# Recognition of a Crp/Fnr family regulator by a helical minibinder

The target is a Crp/Fnr family transcriptional regulator from Spirosomataceae. The site runs along a long helix bearing aromatic, aliphatic and charged side chains, and extends onto neighboring helices, strands and loops.

Target sequence: MRQKLINYFAGISTLSHEELAEVLAQLTFKTFEKGSILIKEGQVSTQCFYIVEGLVRQYSLDDGLEKSVGFYSEYQTVMSISSLTEQKPSKYIFACLEDVTAIVGNPLEEQEMYAKYPKLEILTRSMIEQDFGQTQEDFANFVTSSPEKKVYKSNTKPPRTTPTSATASDCELFGH

The binder has 70 residues and meets this site with two helices joined by an acidic loop.

Starting binder sequence: SSEEFREFLEEIAERFLYMAIMALEMIQDRDDDYDDDGDDNDDDLEELFRFFERVLKKWQKLRYRAENLK

Folding the sequences together gives this model.
């Protein structure tokens, strides 16, 4: 598992495998069983969860009915933006659809982590650049696709091996 | 350095903001050009709206991170 993650990060950054192993050794990895709730509706959560393996569903409840809003798989981040930026409760539930391994961090500790681990900042910059590039590519593909036949229509589960949105997260590994 | 990383975050956040604006304009153009015509068009508008929301959230996140580095 950790070697698969190192291989992925080596493909998007200038850090060596050895440098990545050093950076990843400083991270907190946690495993959550299928059905676990990472963020509850009404929770003010300052944690972020960078998915290493597994699938998470974001949904809301409208009159007791679940309404899926998004899905998060490998190399994507689960977090409550309203909680982090406005200290407001989450409007959504983020639940594990399978066993999930994630790097768990607190974005409010960003400055201290970069001072301790400068290579983490380098990796984080690469992840953000990758995320923007992928998002730009996704937008271009959407704009140029035929309207009648996008593969994402009516599917409730995204492909596990090919992220359909940003592949790097809104959350840095330690700082967010 | 911290200031250089903050400037990087601000630049990337601005790029996400511009992309969100482009997506919003596309949503507005589709509403203006379109009468109720079927499920395919409703799904396309919903997908574009979800894309716009995702991009706007990325902008918000990066702006917050940049502000906390000052």
């Amino acid at each position: 598992m950790r070697q698969k993650l190192i291989n992925y990060f080596a493909g998007i950054s200038t850090l060596s495998h050895e440098e990545l192993a050093e950076v990843l050794a400083q991270l907190t990895f946690k495993t959550f069983e299928k059905g676990s709730i990472l963020i509850k509706e009404g929770q003010v959560s300052t944690q972020c969860f960078y998915i290493v393996e597994g699938l998470v569903r974001q949904y809301s409840l409208d009159d007791g009915l679940e309404k899926s809003v998004g899905f998060y798989s490998e190399y994507q981040t689960v977090m409550s933006i309203s909680s982090l930026t406005e200290q407001k409760p989450s409007k959504y539930i983020f639940a594990c659809l399978e066993d999930v391994t994630a790097i768990v961090g607190n974005p409010l500790e960003e400055q201290e982590m970069y001072a301790k681990y400068p290579k983490l900042e380098i990796l984080t910059r690469s992840m953000i650049e990758q995320d923007f590039g992928q998002t730009q590519e996704d937008f271009a593909n959407f704009v140029t696709s035929s309207p009648e036949k996008k593969v994402y229509k009516s599917n409730t589960k995204p492909p596990r091996t090919t992220p359909t949105s940003a592949t790097a997260s809104d959350c840095e590994l330690f700082g967010h | 350095s911290s200031e250089e990383f903050r400037e990087f975050l601000e630049e990337i956040a601005e790029r996400f903001l511009y992309m969100a604006i482009m997506a919003l304009e596309m949503i507005q153009d589709r509403d203006d050009d379109y009468d109720d015509d079927g499920d395919d068009n409703d799904d396309d508008l919903e997908e574009l709206f979800r894309f716009f929301e995702r991009v706007l959230k990325k902008w918000q996140k990066l702006r917050y991170r940049a502000e906390n580095l000052k």

Every structure and outcome here comes from calculation, and none from experiment. All mutations are in the binder, and each mutant is built on and compared with the current lead, which at first is the starting design.

## 1. p.Phe16Ser

Predicted binding is sharply reduced by p.Phe16Ser, and the starting design remains the current lead. Phe16, in the binder's first helix, lies against target Asp131, Phe132 and Thr135. Serine is too small and polar to cover the same surface, which may be why the mutant cannot be placed reliably on the target.

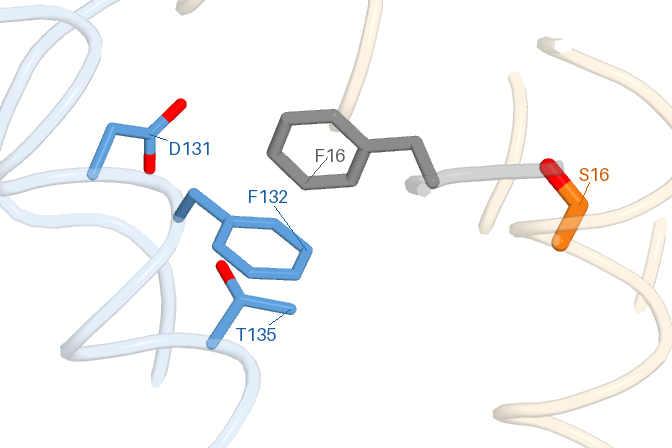
The p.Phe16Ser mutant is overlaid on the earlier pose, with the old side chain in gray, the new one in orange, and target Asp131, Phe132 and Thr135 in blue. Here and below, any dashes link polar atoms that lie close in one sampled model; the discussion ignores those that don't recur across predictions.

## 2. p.Lys58Arg

The calculation strongly disfavors p.Lys58Arg, which is dropped. Lys58, in the binder's second helix, forms a salt bridge with target Asp131. Arginine keeps the positive charge, yet the modelled complex becomes uncertain. Charge alone is thus insufficient, and the broader guanidinium group may fit poorly here.

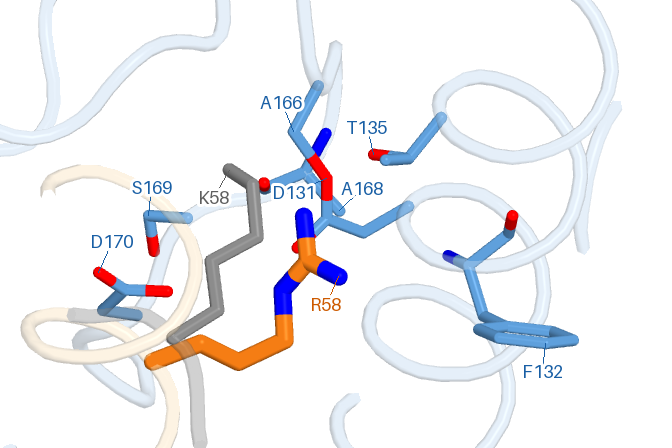
The p.Lys58Arg mutant is superimposed on the earlier pose, near target residues including Asp131, Phe132, Thr135 and Asp170.

## 3. p.Leu9Met

The p.Leu9Met mutant underperforms badly in silico and is set aside. Binder Leu9, in the first helix, only grazes target Glu110 and Ile128, so its contacts do not explain why the mutant lacks a dependable pose. Exchanging branched leucine for flexible methionine might disturb the binder's own packing.

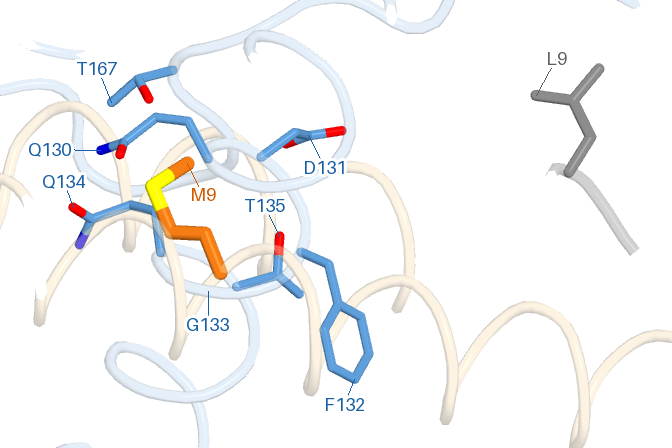
The p.Leu9Met mutant is laid over the earlier pose, with target residues Gln130 through Thr135 and Thr167.

## 4. p.Phe5Leu + p.Lys58Met

With p.Phe5Leu + p.Lys58Met, predicted binding is essentially unchanged, and neither mutation is kept. Binder Phe5, early in the first helix, touches target Tyr114, Glu121, Thr124 and Arg125, whereas the smaller leucine reaches only Tyr114 and Glu121. Uncharged Met58 gives up the salt bridge to target Asp131 and merely brushes Thr135. Elsewhere, binder Phe51 gains contact with target Phe142, while binder Arg65 loses its salt bridge to target Glu172.

The Asp131 bridge is therefore dispensable in this combination. Since methionine is tolerated here and arginine alone is not, a slender shape may matter more than charge at binder position 58.

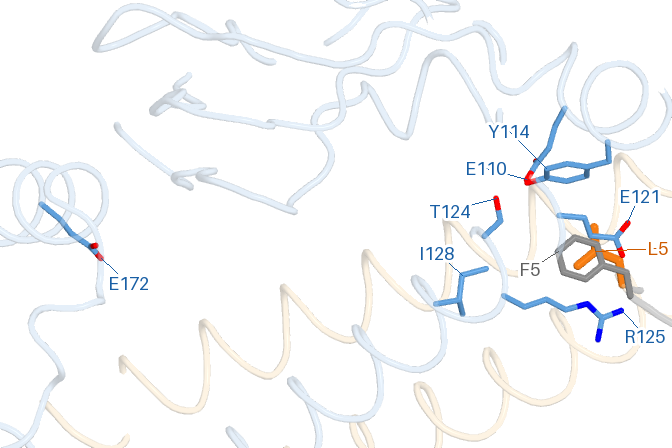
The p.Phe5Leu mutation is shown among target residues including Tyr114, Glu121, Thr124 and Arg125.

## 5. p.Ser1Asn + p.Asp43Glu

Predicted binding falls steeply with p.Ser1Asn + p.Asp43Glu, and both are discarded. Ser1, at the binder's tip, makes only glancing contact with target Glu121, and Asp43, in the binder's second helix, has no consistent partner. Both changes are chemically mild, yet no convincing complex emerges. The contacts offer no explanation, and neither mutation can be singled out.

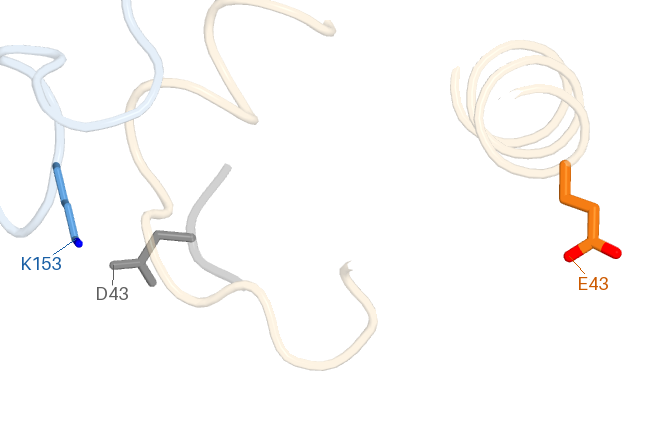
The p.Asp43Glu mutation appears with target Lys153, the mutant overlaid on the earlier pose.

## 6. p.Asp44Leu + p.Val55Gly

The pair p.Asp44Leu + p.Val55Gly is heavily disfavored by the calculation and goes no further. In the binder's second helix, Asp44 forms a salt bridge with target Lys150, and Val55 lightly touches target Thr135. Leucine cannot make that bridge, and glycine tends to destabilize helices. Either effect could account for the mutant's uncertain placement.

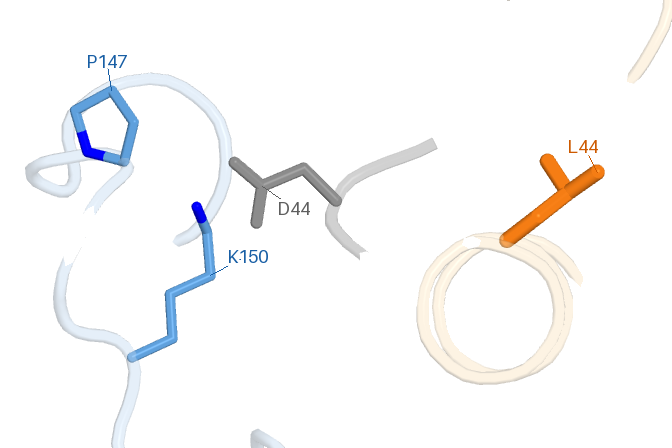
The p.Asp44Leu mutation is superimposed on the earlier pose beside target Pro147 and Lys150.

## 7. p.Phe16Thr

In silico, p.Phe16Thr greatly underperforms the current lead, which stays in place. Threonine offers a methyl group that serine lacks, but again no reliable pose results. Both small polar replacements fare poorly, suggesting that the patch formed by target Asp131, Phe132 and Thr135 needs the broad cover of a ring.

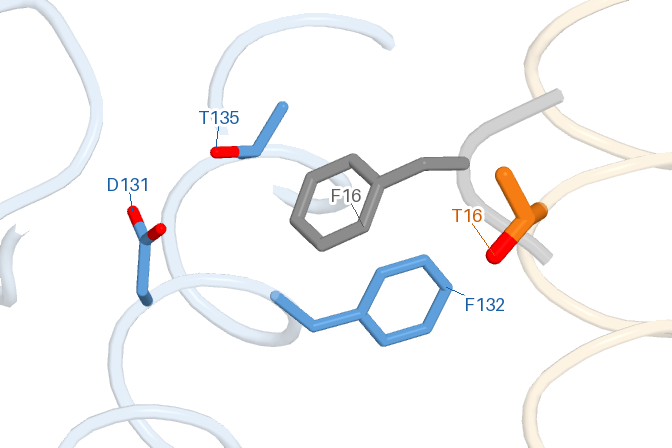
The p.Phe16Thr mutant is laid onto the earlier pose, facing target Asp131, Phe132 and Thr135.

## 8. p.Leu69Arg

A large reduction in predicted binding follows p.Leu69Arg, so leucine stays. Near the end of the second helix, binder Leu69 rests against target Glu110 and Gln111. Arginine might seem a natural partner for the glutamate, but the mutant has no well-defined position on the target. Leucine may be using the nonpolar stems of these side chains, a role for which arginine is less suited.

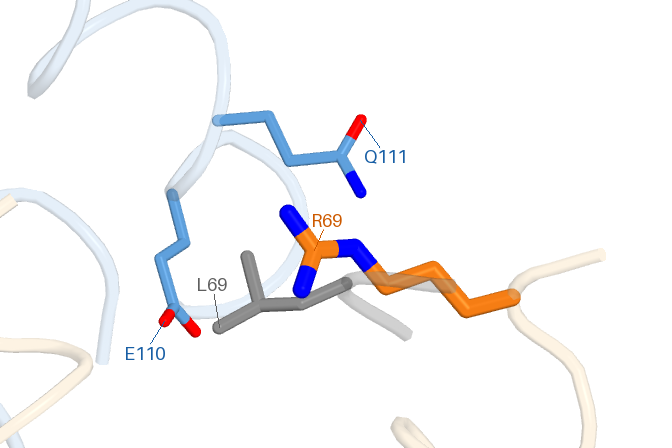
The p.Leu69Arg mutant is overlaid on the earlier pose next to target Glu110 and Gln111.

## 9. p.Val55Gln

The p.Val55Gln mutant is strongly disfavored by the calculation and is not retained. Binder Val55 has only marginal contact with target Thr135, too little to explain why glutamine leaves the complex unresolved. A compact hydrophobic residue may help the binder hold its shape here, an idea also consistent with the earlier glycine-containing mutant.

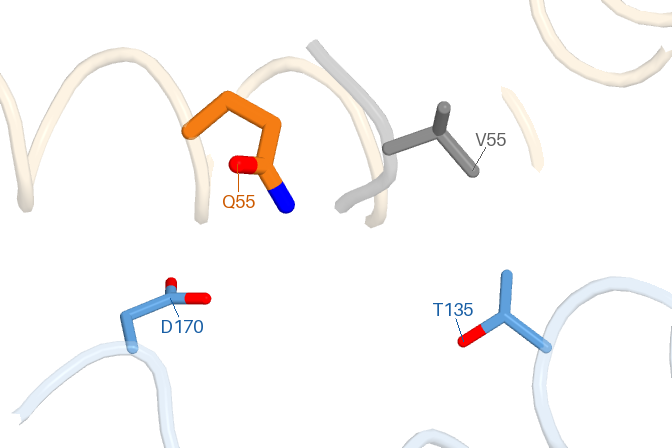
The p.Val55Gln mutant is superimposed on the earlier pose with target Thr135 and Asp170.

## 10. p.Lys57Asp

Predicted binding is greatly improved by p.Lys57Asp, and this mutant becomes the current lead. Lys57, in the binder's second helix, has no persistent target contact, and aspartate only skims target Tyr72. The binder as a whole shifts, however. Its Lys61 and Asn68 gain hydrogen bonds to the backbones of target Thr77 and Pro107, respectively. Binder Tyr64 loses its hydrogen bond to the backbone of target Leu84, and binder Arg65 parts from its salt-bridge partner, target Glu172.

The benefit seems indirect. Shortening the side chain and reversing its charge may let this lysine- and arginine-rich stretch of helix settle more favorably on the target.

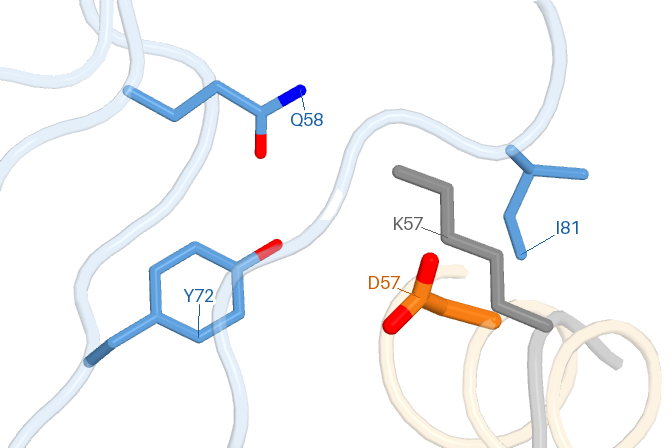
The p.Lys57Asp mutation is shown with target Gln58, Tyr72 and Ile81.

## 11. p.Phe8Gln

Made on the new lead, p.Phe8Gln underperforms by a wide margin in silico and is dropped. Binder Phe8, in the first helix, lies across target Arg125, Ile128 and Glu129. Its ring can cover both the isoleucine and the carbon chains of the charged residues. Polar glutamine probably cannot, and the mutant yields no trustworthy pose.

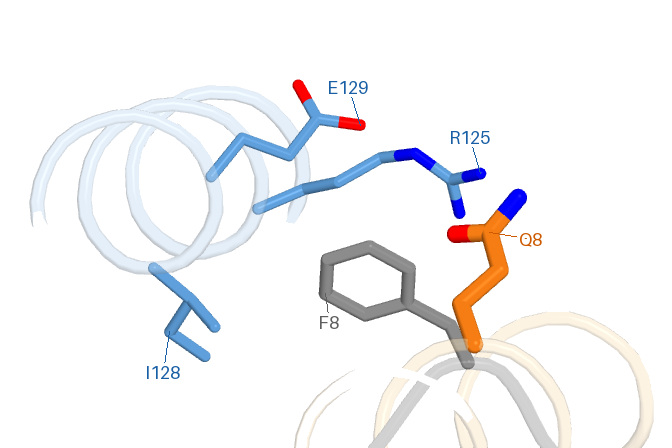
The p.Phe8Gln mutant is laid over the earlier pose, opposite target Arg125, Ile128 and Glu129.

## 12. p.Ile12Tyr + p.Tyr64Leu

Together, p.Ile12Tyr + p.Tyr64Leu greatly reduce predicted binding, and the current lead stands. Before mutation, binder Ile12 contacts target Ile128 and Phe132, while binder Tyr64 contacts target Leu84 and Thr85. Afterward, the arrangement is too uncertain to assign contacts. Tyrosine could crowd the first patch, or leucine could underfill the second, but the pair does not separate these possibilities.

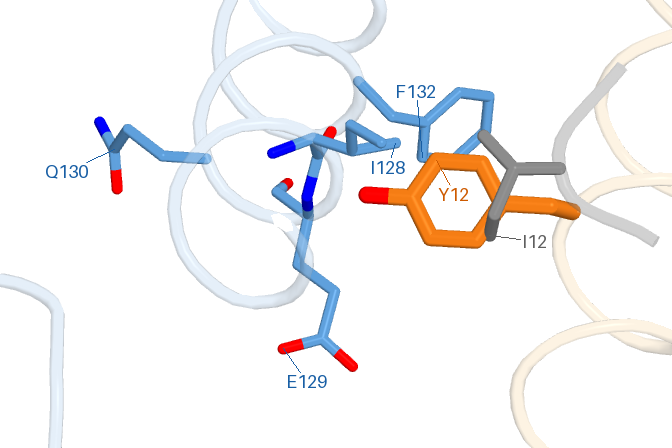
The p.Ile12Tyr mutation is overlaid on the earlier pose with target Ile128, Glu129, Gln130 and Phe132.

## 13. p.Met26Leu + p.Lys61Phe

The p.Met26Leu + p.Lys61Phe mutant outperforms the current lead in silico, and both mutations are carried forward with p.Lys57Asp. In the binder's first helix, Leu26 keeps methionine's contacts with target Phe139 and Val143 and adds Phe142. In the second, Lys61 touches target Met79 and Ile81 and hydrogen-bonds to the Thr77 backbone. Its replacement, Phe61, instead nestles among target Cys48, Met79, Leu84 and Pro107.

The pose shifts again, bringing binder Asp57 and Gln60 against target Ile81 and breaking the hydrogen bond from binder Asn68 to target Pro107. Fuller hydrophobic packing plausibly outweighs the lost polar contacts, although the gain cannot be assigned to either mutation alone.

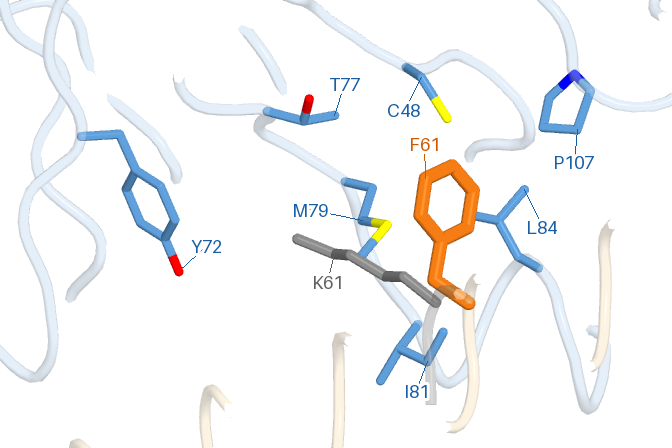
The p.Lys61Phe mutation is shown among target residues including Cys48, Thr77, Met79, Ile81, Leu84 and Pro107.

## 14. p.Tyr34Gln

The p.Tyr34Gln mutation leaves predicted binding about the same and is not adopted. Tyr34, in the binder's connecting loop, leans on target Pro147, whereas glutamine finds no lasting partner. Aromatic rings often pair well with proline, but this particular contact appears to contribute little.

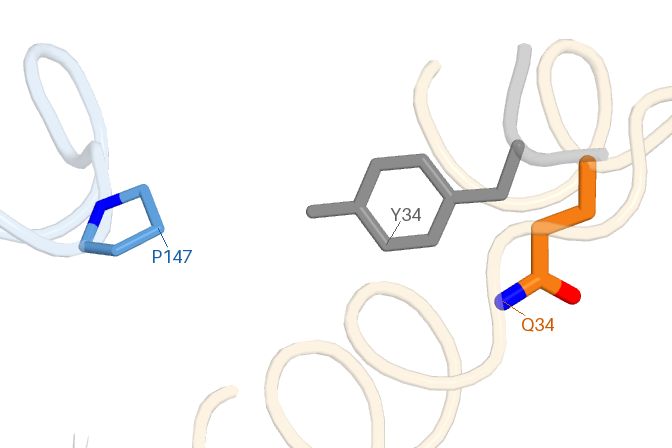
The p.Tyr34Gln mutation is shown beside target Pro147.

## 15. p.Ile12Phe + p.Phe16Tyr

The calculation has no clear preference between p.Ile12Phe + p.Phe16Tyr and the current lead, which is kept. Binder Ile12 touches target Ile128, and phenylalanine extends that contact to Glu129 and Phe132. Binder Tyr16 preserves the ring's packing against target Phe132 and Thr135, adding hydrogen bonds to Asp131 and the Phe132 backbone. There seems to be room for both larger side chains, but the added contacts bring no net advantage.

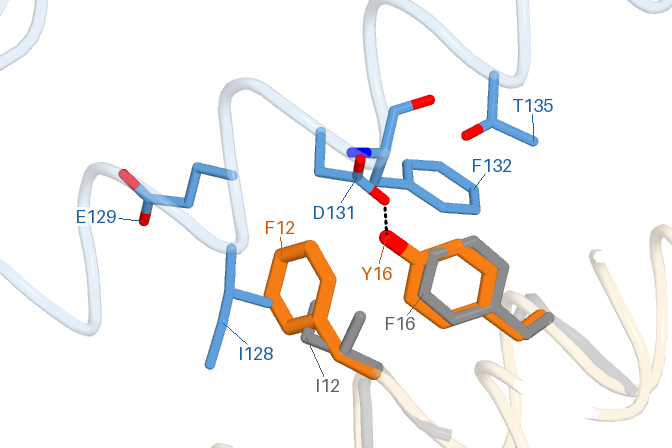
The p.Ile12Phe + p.Phe16Tyr mutations are shown with target Ile128, Glu129, Asp131, Phe132 and Thr135.

## 16. p.Phe16Tyr

On its own, p.Phe16Tyr leaves predicted binding effectively unchanged, so phenylalanine remains. Tyrosine again lies against target Phe132 and Thr135 and forms the same hydrogen bonds, which may only repay the cost of removing water from its hydroxyl. Set beside the serine and threonine mutants of the starting design, this points to the ring as the useful feature.

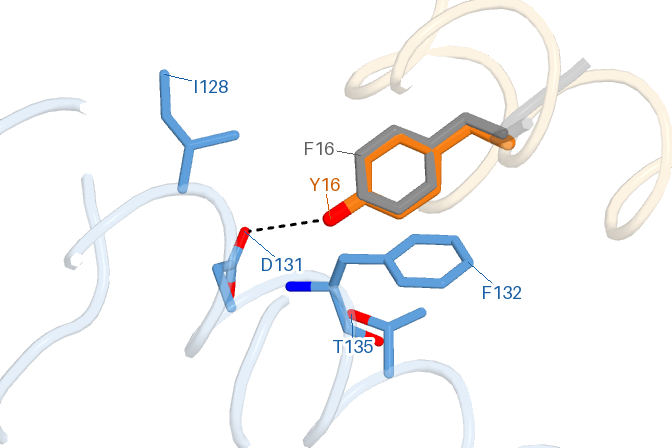
The p.Phe16Tyr mutation is shown facing target Ile128, Asp131, Phe132 and Thr135.

## 17. p.Arg50Met

In silico, p.Arg50Met performs about as well as the current lead and does not replace it. Arg50, in the binder's second helix, rests on target Val69, and methionine does likewise. The contact probably depends on the nonpolar length that both side chains offer, with little need for charge.

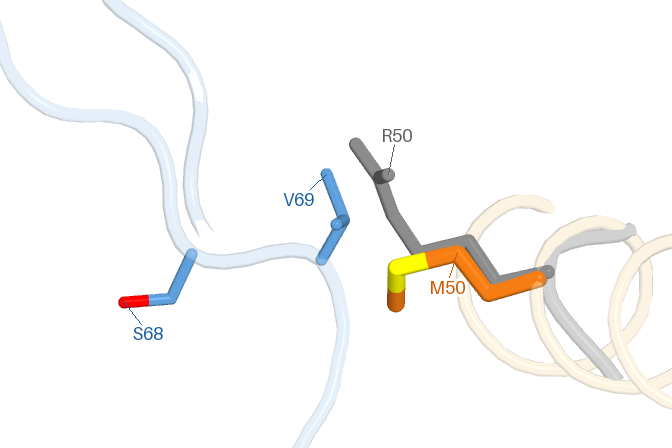
The p.Arg50Met mutation is shown with target Ser68 and Val69, the old binder laid onto the new pose.

## 18. p.Tyr64Phe

Predicted binding is about the same after p.Tyr64Phe, and tyrosine is retained. Either ring at this second-helix position contacts target Leu84 and Thr85, with tyrosine also reaching Pro107 and phenylalanine reaching Leu108. The hydroxyl appears dispensable, consistent with binder Tyr64 having already lost its hydrogen bond to the target in an earlier shift.

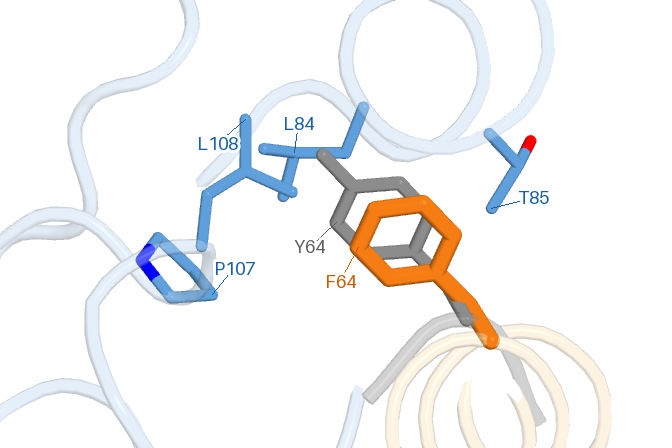
The p.Tyr64Phe mutation is shown with target Leu84, Thr85, Pro107 and Leu108.

## The final design

The best design overall is mutant 13, carrying p.Met26Leu + p.Lys57Asp + p.Lys61Phe. It far outperforms the starting design in silico, and its interface is predicted with confidence.

Final binder sequence: SSEEFREFLEEIAERFLYMAIMALELIQDRDDDYDDDGDDNDDDLEELFRFFERVLDKWQFLRYRAENLK

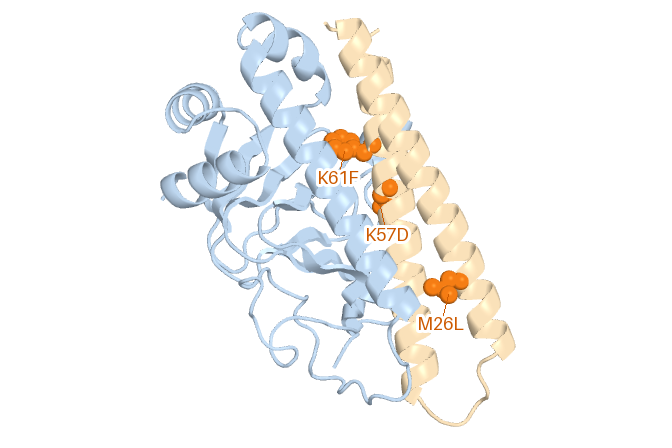
The whole final complex is shown with the target in pale blue, the binder in pale orange, and side chains that differ from the start as orange spheres.

## What this target wants from a binder

The predictions favor a hydrophobic stripe along the target's long helix. Binder Phe8 covers target Ile128 and its charged neighbors, and an aromatic ring at binder position 16, phenylalanine or tyrosine, covers target Phe132 and Thr135. Between them, binder position 12 accommodates isoleucine or phenylalanine. Binder Met19, Met22, Leu26, Leu48 and Phe51 continue the stripe over target Phe139 and Phe142, although of these positions only 26 is tested by mutation.

On the binder's second helix, the calculation favors aspartate over lysine at position 57. It also favors Phe61, introduced together with Leu26, against the nonpolar patch of target Cys48, Met79, Leu84 and Pro107. Tyrosine or phenylalanine serves at binder position 64, beside target Leu84 and Thr85.

The predictions argue against nonaromatic polar residues at binder positions 8 and 16, arginine at 58 or 69, methionine at 9 and glutamine at 55. Most of these warnings come from the starting design, where even mild changes unsettle the modelled pose, so they may partly reflect a fragile complex. Extra hydrogen bonds around target Asp131 bring no computed gain, and the favored course is to keep the target's nonpolar surfaces covered with side chains that fit them.